The binder covered a patch of a nitrogenase-associated protein from Oceanospirillaceae where an exposed loop runs into a helix lined with lysine and arginine. It was a 74-residue minibinder, and it met this patch mainly with its second and third helices.

Target sequence: MTAVLHFYEKPGCINNTKQKRILRNCGVELEAHSLLTEQWQKEELRRFFHGRPVAEWFNPSAPAVKEKRIRPAECSADEALDAMLKDPLLIRRPLMKMGDWYSVGFEWERLQQALDIQPQAAEQVAVPQGVEACAHTAE

Starting binder: NMSERELQLLADKLMAAAAKNGVKYRVENGALVFDSDKAEDAFFDLLEAIAKDYGYYDSDSYDAVYDRVVALAQ

Predicted structure:
Amino acid sequence: MTAVLHFYEKPGCINNTKQKRILRNCGVELEAHSLLTEQWQKEELRRFFHGRPVAEWFNPSAPAVKEKRIRPAECSADEALDAMLKDPLLIRRPLMKMGDWYSVGFEWERLQQALDIQPQAAEQVAVPQGVEACAHTAE
Amino acid sequence: NMSERELQLLADKLMAAAAKNGVKYRVENGALVFDSDKAEDAFFDLLEAIAKDYGYYDSDSYDAVYDRVVALAQ
């Protein structure tokens, strides 16, 4: 049977809720976790971002980013992870894990391939405008 | 930004609409917990509809209304 997708969200985020609905309607077995209360180990958190420039690890809508207290383009990987452990709102959402597969952001085409979502299941799901546009920015 | 009075109004309307539609929830660890995925979906559909009726289409407004419901339901 399919493995469980662990989905790390901000409780109350409407886009995260819509993303879960999309995944479940495509037959994905999903377990939701609060990104805000998860006890992250730095090395585990880093795995979600593998292969991406550090600037893309951040939620651009986070207060610290909007207020320019954190400048993602200027962070090293270690600085980014340290900041995210202190302020989880900085973390780009959603974080996703299934077995040894780790990823960040609701990138629908990539998710369909990675999760082996059948084309007909994907065709029957209405993906709201803005959910795709917001997946890279996490709100 | 939503005024304090308007925020309270929208939160009250959302709670009333949830009750009217049989959507049950409780607060655990600073977040709403629902009896089912369908209840959660219904709650957020109501939230979005109510906010849009008052001219709010942004995630910050939705977050604010949600957070007020959490505070009121504790």

At the start, the binder's aromatic residues lay against the target's P11, G12, I14 and T17, while acidic side chains paired with the surrounding positive charges. All structures and binding effects here were predicted by computer, not measured in a lab. Each variant was compared with the template, the best design up to that point.

## D41E and F44H

D41->E with F44->H may have rendered the binder far less potent than the template, by prediction. In the second helix, E41 kept the salt bridge to the target's R21 but lost a backbone hydrogen bond. The smaller, more polar H44 no longer reached the target's I14. Either loss could have mattered.

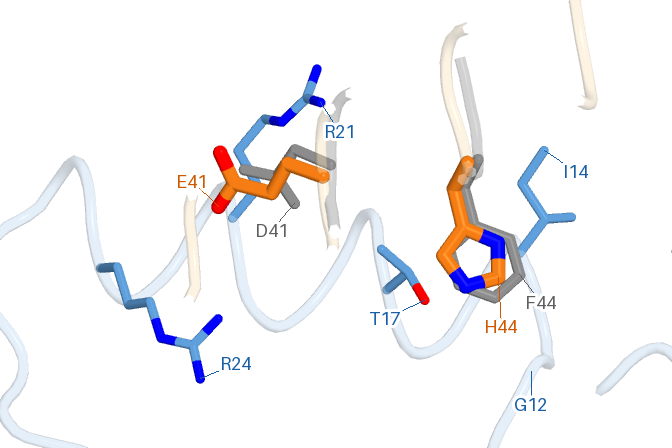
D41->E and F44->H near the target's G12, I14, T17, R21 and R24, with old side chains gray, new ones orange and target residues blue. These views use one predicted model apiece and draw its polar contacts as dashes; the text goes by what most predictions agree on, which may be fewer bonds.

## E40Q and F44L

The predicted affinity conferred by E40->Q and F44->L trailed the template's by a wide margin. No reliable bound structure emerged. The pair removed a charge that had paired with the target's K20 and a ring that had covered its G12, I14 and T17.

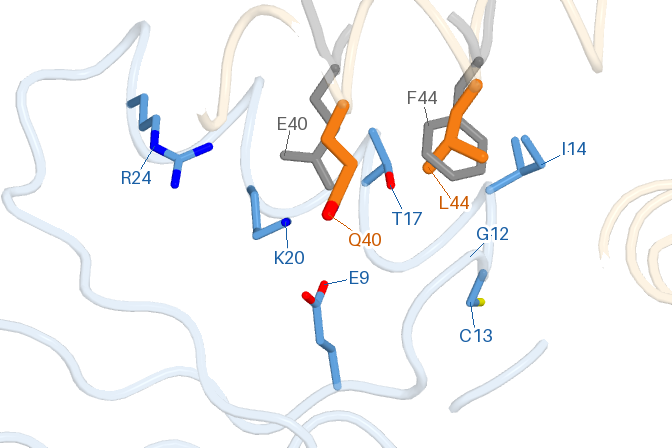
E40->Q and F44->L near the target's E9, G12, I14, T17 and K20.

## F44Y and D45Y

Basically, F44->Y with D45->Y pushed predicted binding sharply downward, leaving the binder's placement uncertain. Tyrosine added a hydroxyl to the buried-looking ring at 44, and at 45 it replaced an acid that had paired with the target's R21.

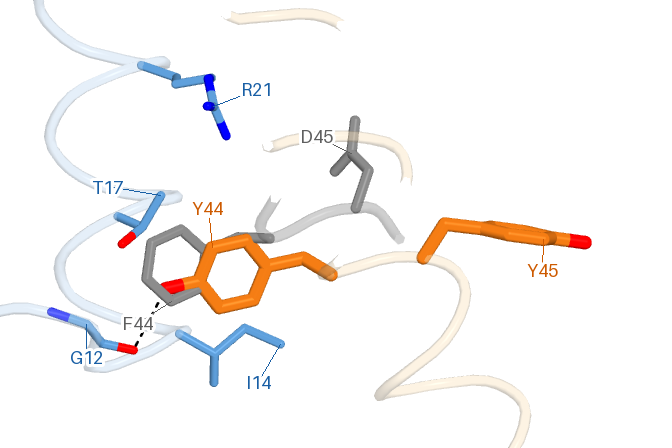
F44->Y and D45->Y near the target's G12, I14, T17 and R21.

## Y66P

Y66->P was predicted to render the binder much less potent, with no dependable docking position. Y66, in the third helix, had rested on the target's P11 and G12. Proline removed that broad surface and may also have distorted the helix.

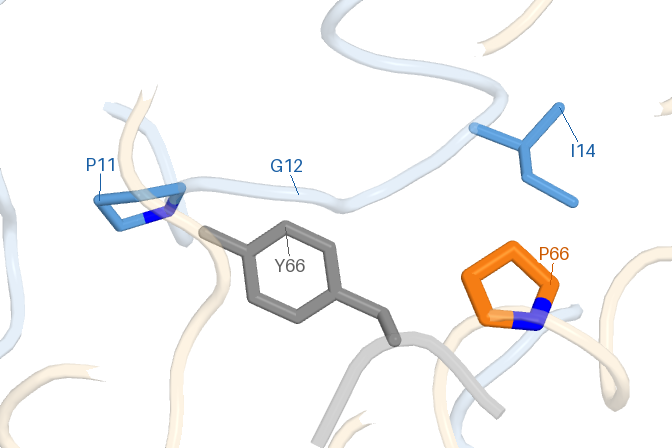
Y66->P near the target's P11, G12 and I14.

## D35E

The computed affinity conferred by D35->E roughly equalled the template's, so the template stayed. Neither acid at this binder loop position made lasting contact with the target.

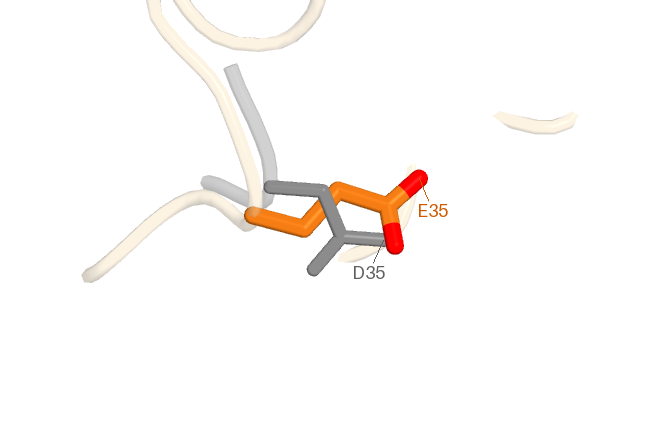
D35->E, with no target residue close enough to draw.

## E48R

E48->R pushed modelled binding steeply downward, and no convincing complex formed. E48, in the second helix, had leaned on the target's I14 and formed a salt bridge with its K18. Reversing the charge probably turned attraction into repulsion.

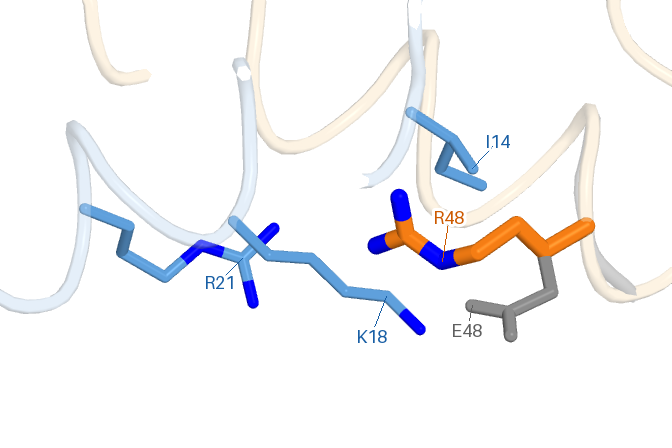
E48->R, laid onto the template's pose, near the target's I14, K18 and R21.

## F44L and D45L

F44->L with D45->L was expected to leave the binder far less potent, again without a trustworthy pose. Leucine could offer neither the flat face of F44 nor the charge that D45 had presented to the target's R21.

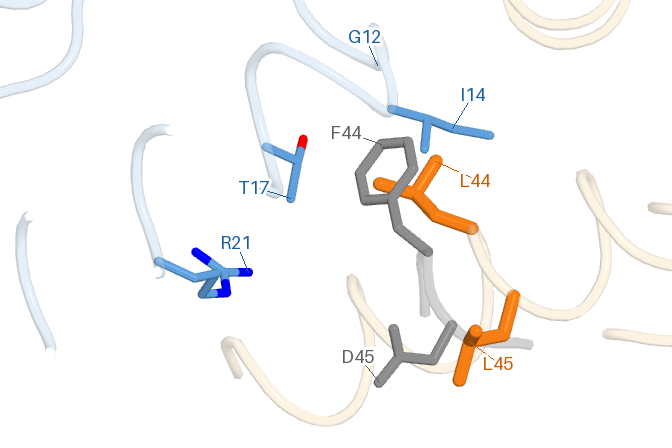
F44->L and D45->L near the target's G12, I14, T17 and R21.

## D37Q

The predicted affinity conferred by D37->Q fell far short of the template's. At the beginning of the second helix, a salt bridge to the target's R24 became a neutral hydrogen bond. The binder's D60 also gained a hydrogen bond to the target's H136 backbone, so the contacts alone did not explain so large a drop.

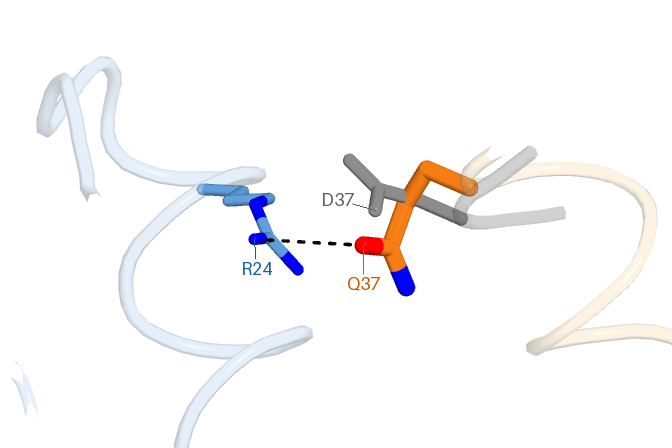
D37->Q beside the target's R24.

## D37P

Basically, D37->P pushed predicted binding upward, and this variant became the template. Proline also gave up the salt bridge but still lay against the target's R24, and the binder's E40 now touched the target's T17. The charge at 37 was evidently dispensable. Proline often suits a helix's first turn, and its rigidity may have steadied this one in a way glutamine could not.

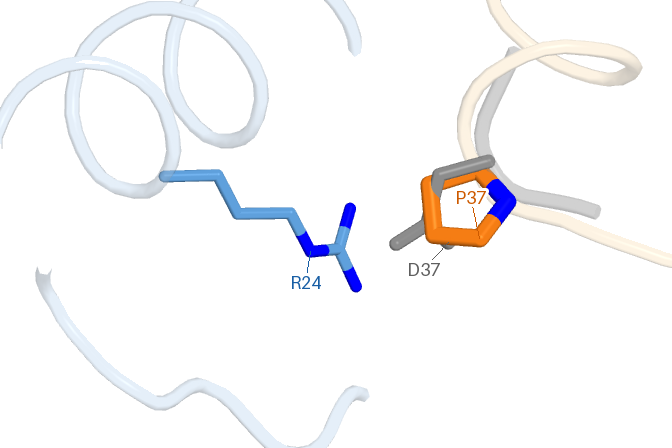
D37->P beside the target's R24.

## Y62M and D67Y

Y62->M with D67->Y rendered the binder more potent in the prediction, and both were carried forward. In the third helix, M62 kept the contact with the target's I14. Y67 donated a hydrogen bond to the target's P11 backbone, whereas D67 had made no stable contact. That bond plausibly helped, but the binder also shifted on the target, and neither mutation was tested alone.

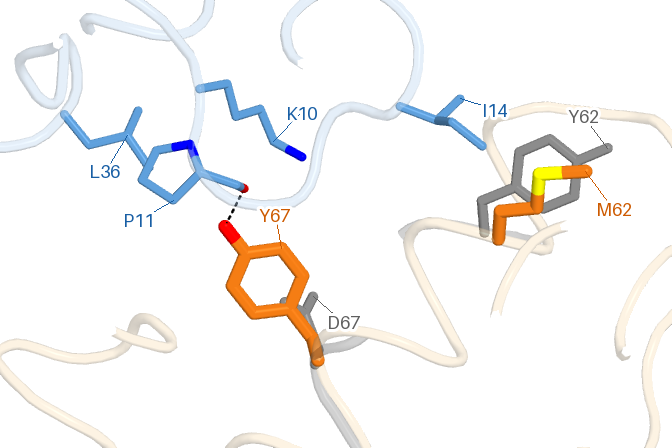
Y62->M and D67->Y near the target's K10, P11, I14 and L36.

## F44Q and Y66S

The modelled affinity conferred by F44->Q and Y66->S lagged far behind the template's. Q44 hydrogen-bonded to the target's I14 backbone but left G12, which the small S66 only grazed. The binder's D63 traded its salt bridge with K10 for contacts with C13 and I14, and Y67 lost its bond to P11. New polar contacts apparently could not make up for the two rings.

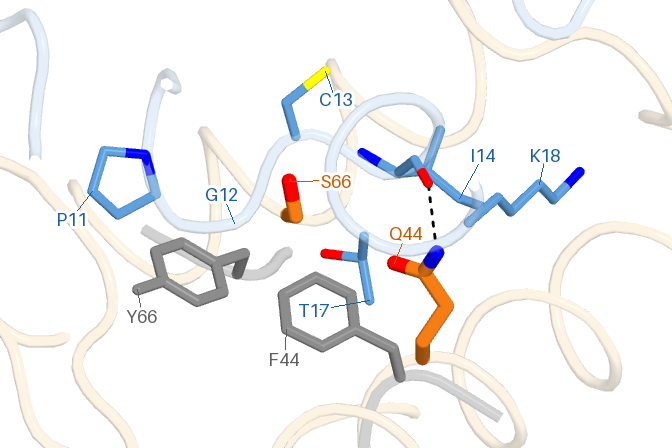
F44->Q and Y66->S near the target's P11, G12, C13, I14, T17 and K18.

## F44W and Y66H

F44->W with Y66->H drove computed binding far downward, and the binding position could not be placed reliably. Both residues stayed aromatic, one larger and one smaller, suggesting that the target's loop around G12 needed a particular fit and not just any ring.

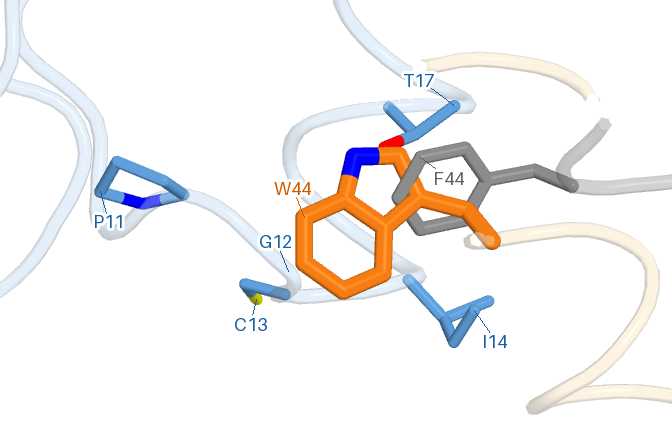
F44->W near the target's P11, G12, C13, I14 and T17.

## S59D and M62V

S59->D with M62->V was predicted to make the binder less potent. S59 had only brushed the target, while D59 hydrogen-bonded to its N15 and touched A135. V62 still met I14. The contacts did not account for the decline, though valine is a poor helix former.

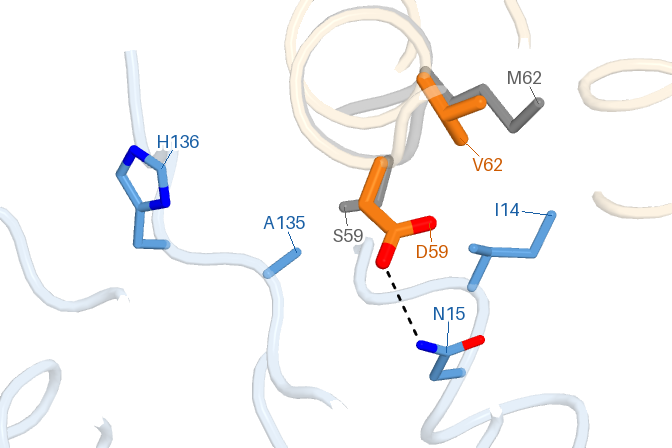
S59->D and M62->V near the target's I14, N15, A135 and H136.

## D63E and A64R

The predicted affinity conferred by D63->E and A64->R exceeded the template's, and both joined the template. In the third helix, the longer E63 kept the salt bridge to the target's K10 and added packing against K10 and G12. R64 just skimmed the target's E139, where alanine had made no steady contact. The extra reach at 63 seemed the likelier cause, though it was not isolated.

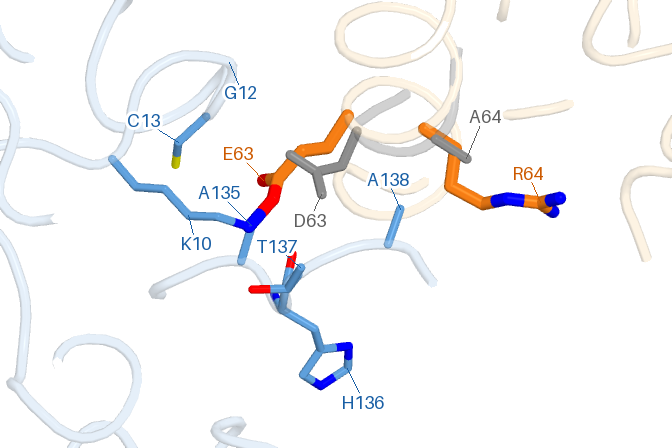
D63->E and A64->R near the target's K10, G12, C13 and residues A135 to A138.

## E48D and D60E

Basically, E48->D with D60->E pushed expected binding downward. The shorter D48 still touched the target's I14 but lost the salt bridge to K18. E60 paired with the target's K66, giving up the packing and backbone hydrogen bond that D60 had by then made with H136. With charges unchanged, side-chain length probably mattered at one or both sites.

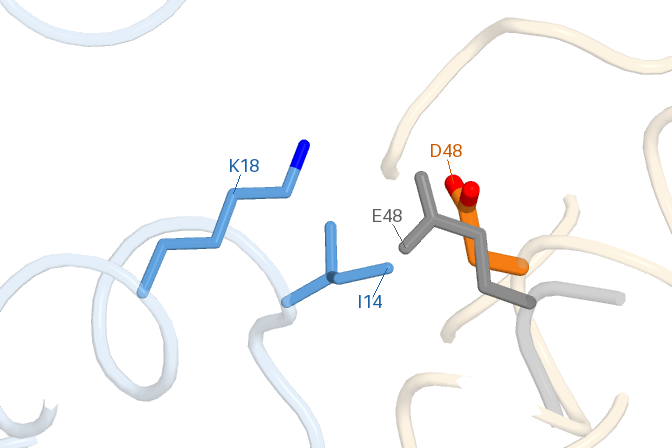
E48->D near the target's I14 and K18.

## S59L and M62I

S59->L with M62->I left the binder about as potent as the template in the prediction, and neither was kept. L59 settled against the target's A133 and A135, and I62 maintained the contact with I14. The added packing brought no net gain.

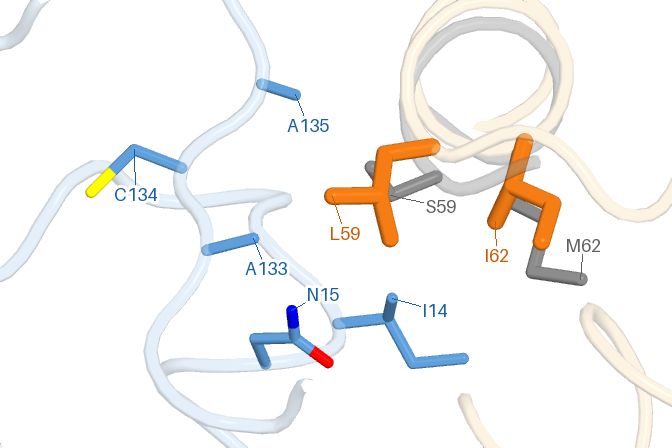
S59->L and M62->I near the target's I14, N15, A133, C134 and A135.

## Q8N and F44H

The computed affinity conferred by Q8->N and F44->H trailed the template's. Position 8, in the first helix, made no lasting target contact either way. H44 held on to the target's T17 but lost G12 and I14, making it the likelier cause.

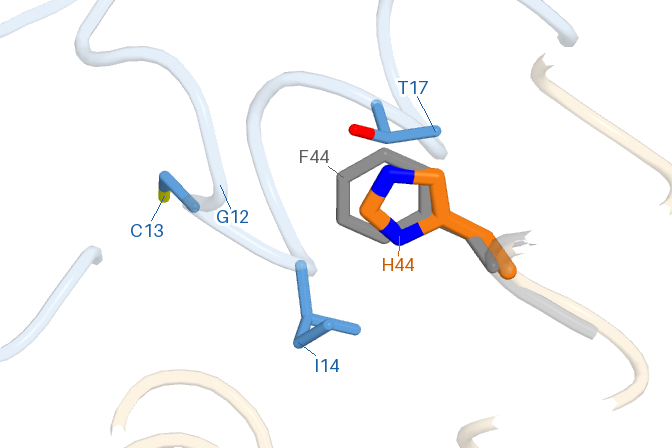
F44->H near the target's G12, C13, I14 and T17.

## What the target wants

The best design carried D37->P, Y62->M, D63->E, A64->R and D67->Y. Its predicted binding was far better than the starting binder's, and its interface was modelled with confidence.

Final binder: NMSERELQLLADKLMAAAAKNGVKYRVENGALVFDSPKAEDAFFDLLEAIAKDYGYYDSDSMERVYYRVVALAQ

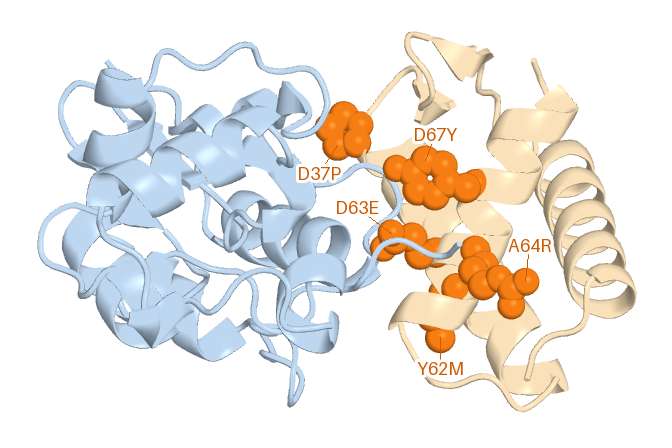
The final complex, with the target pale blue, the binder pale orange and side chains that differ from the start as orange spheres.

The predictions favored a close-fitting nonpolar cover for the target's P11, G12, I14 and T17, supplied by the binder's F44 and Y66 and supported by A31, a hydrophobic residue at 62, and Y67 with its backbone hydrogen bond. Every variant that replaced F44 or Y66 fared worse, although F44 was never changed alone.

Around that core, they favored acids long enough to reach the target's basic residues: E40 for K20, D41 and D45 for R21, E48 for K18 and E63 for K10. The best design also kept D60 against the target's H136, and position 37 did best with proline despite facing R24. The changes to avoid were a positive charge at 48, glutamine at 37, proline at 66, and shrinking or reshaping the central rings.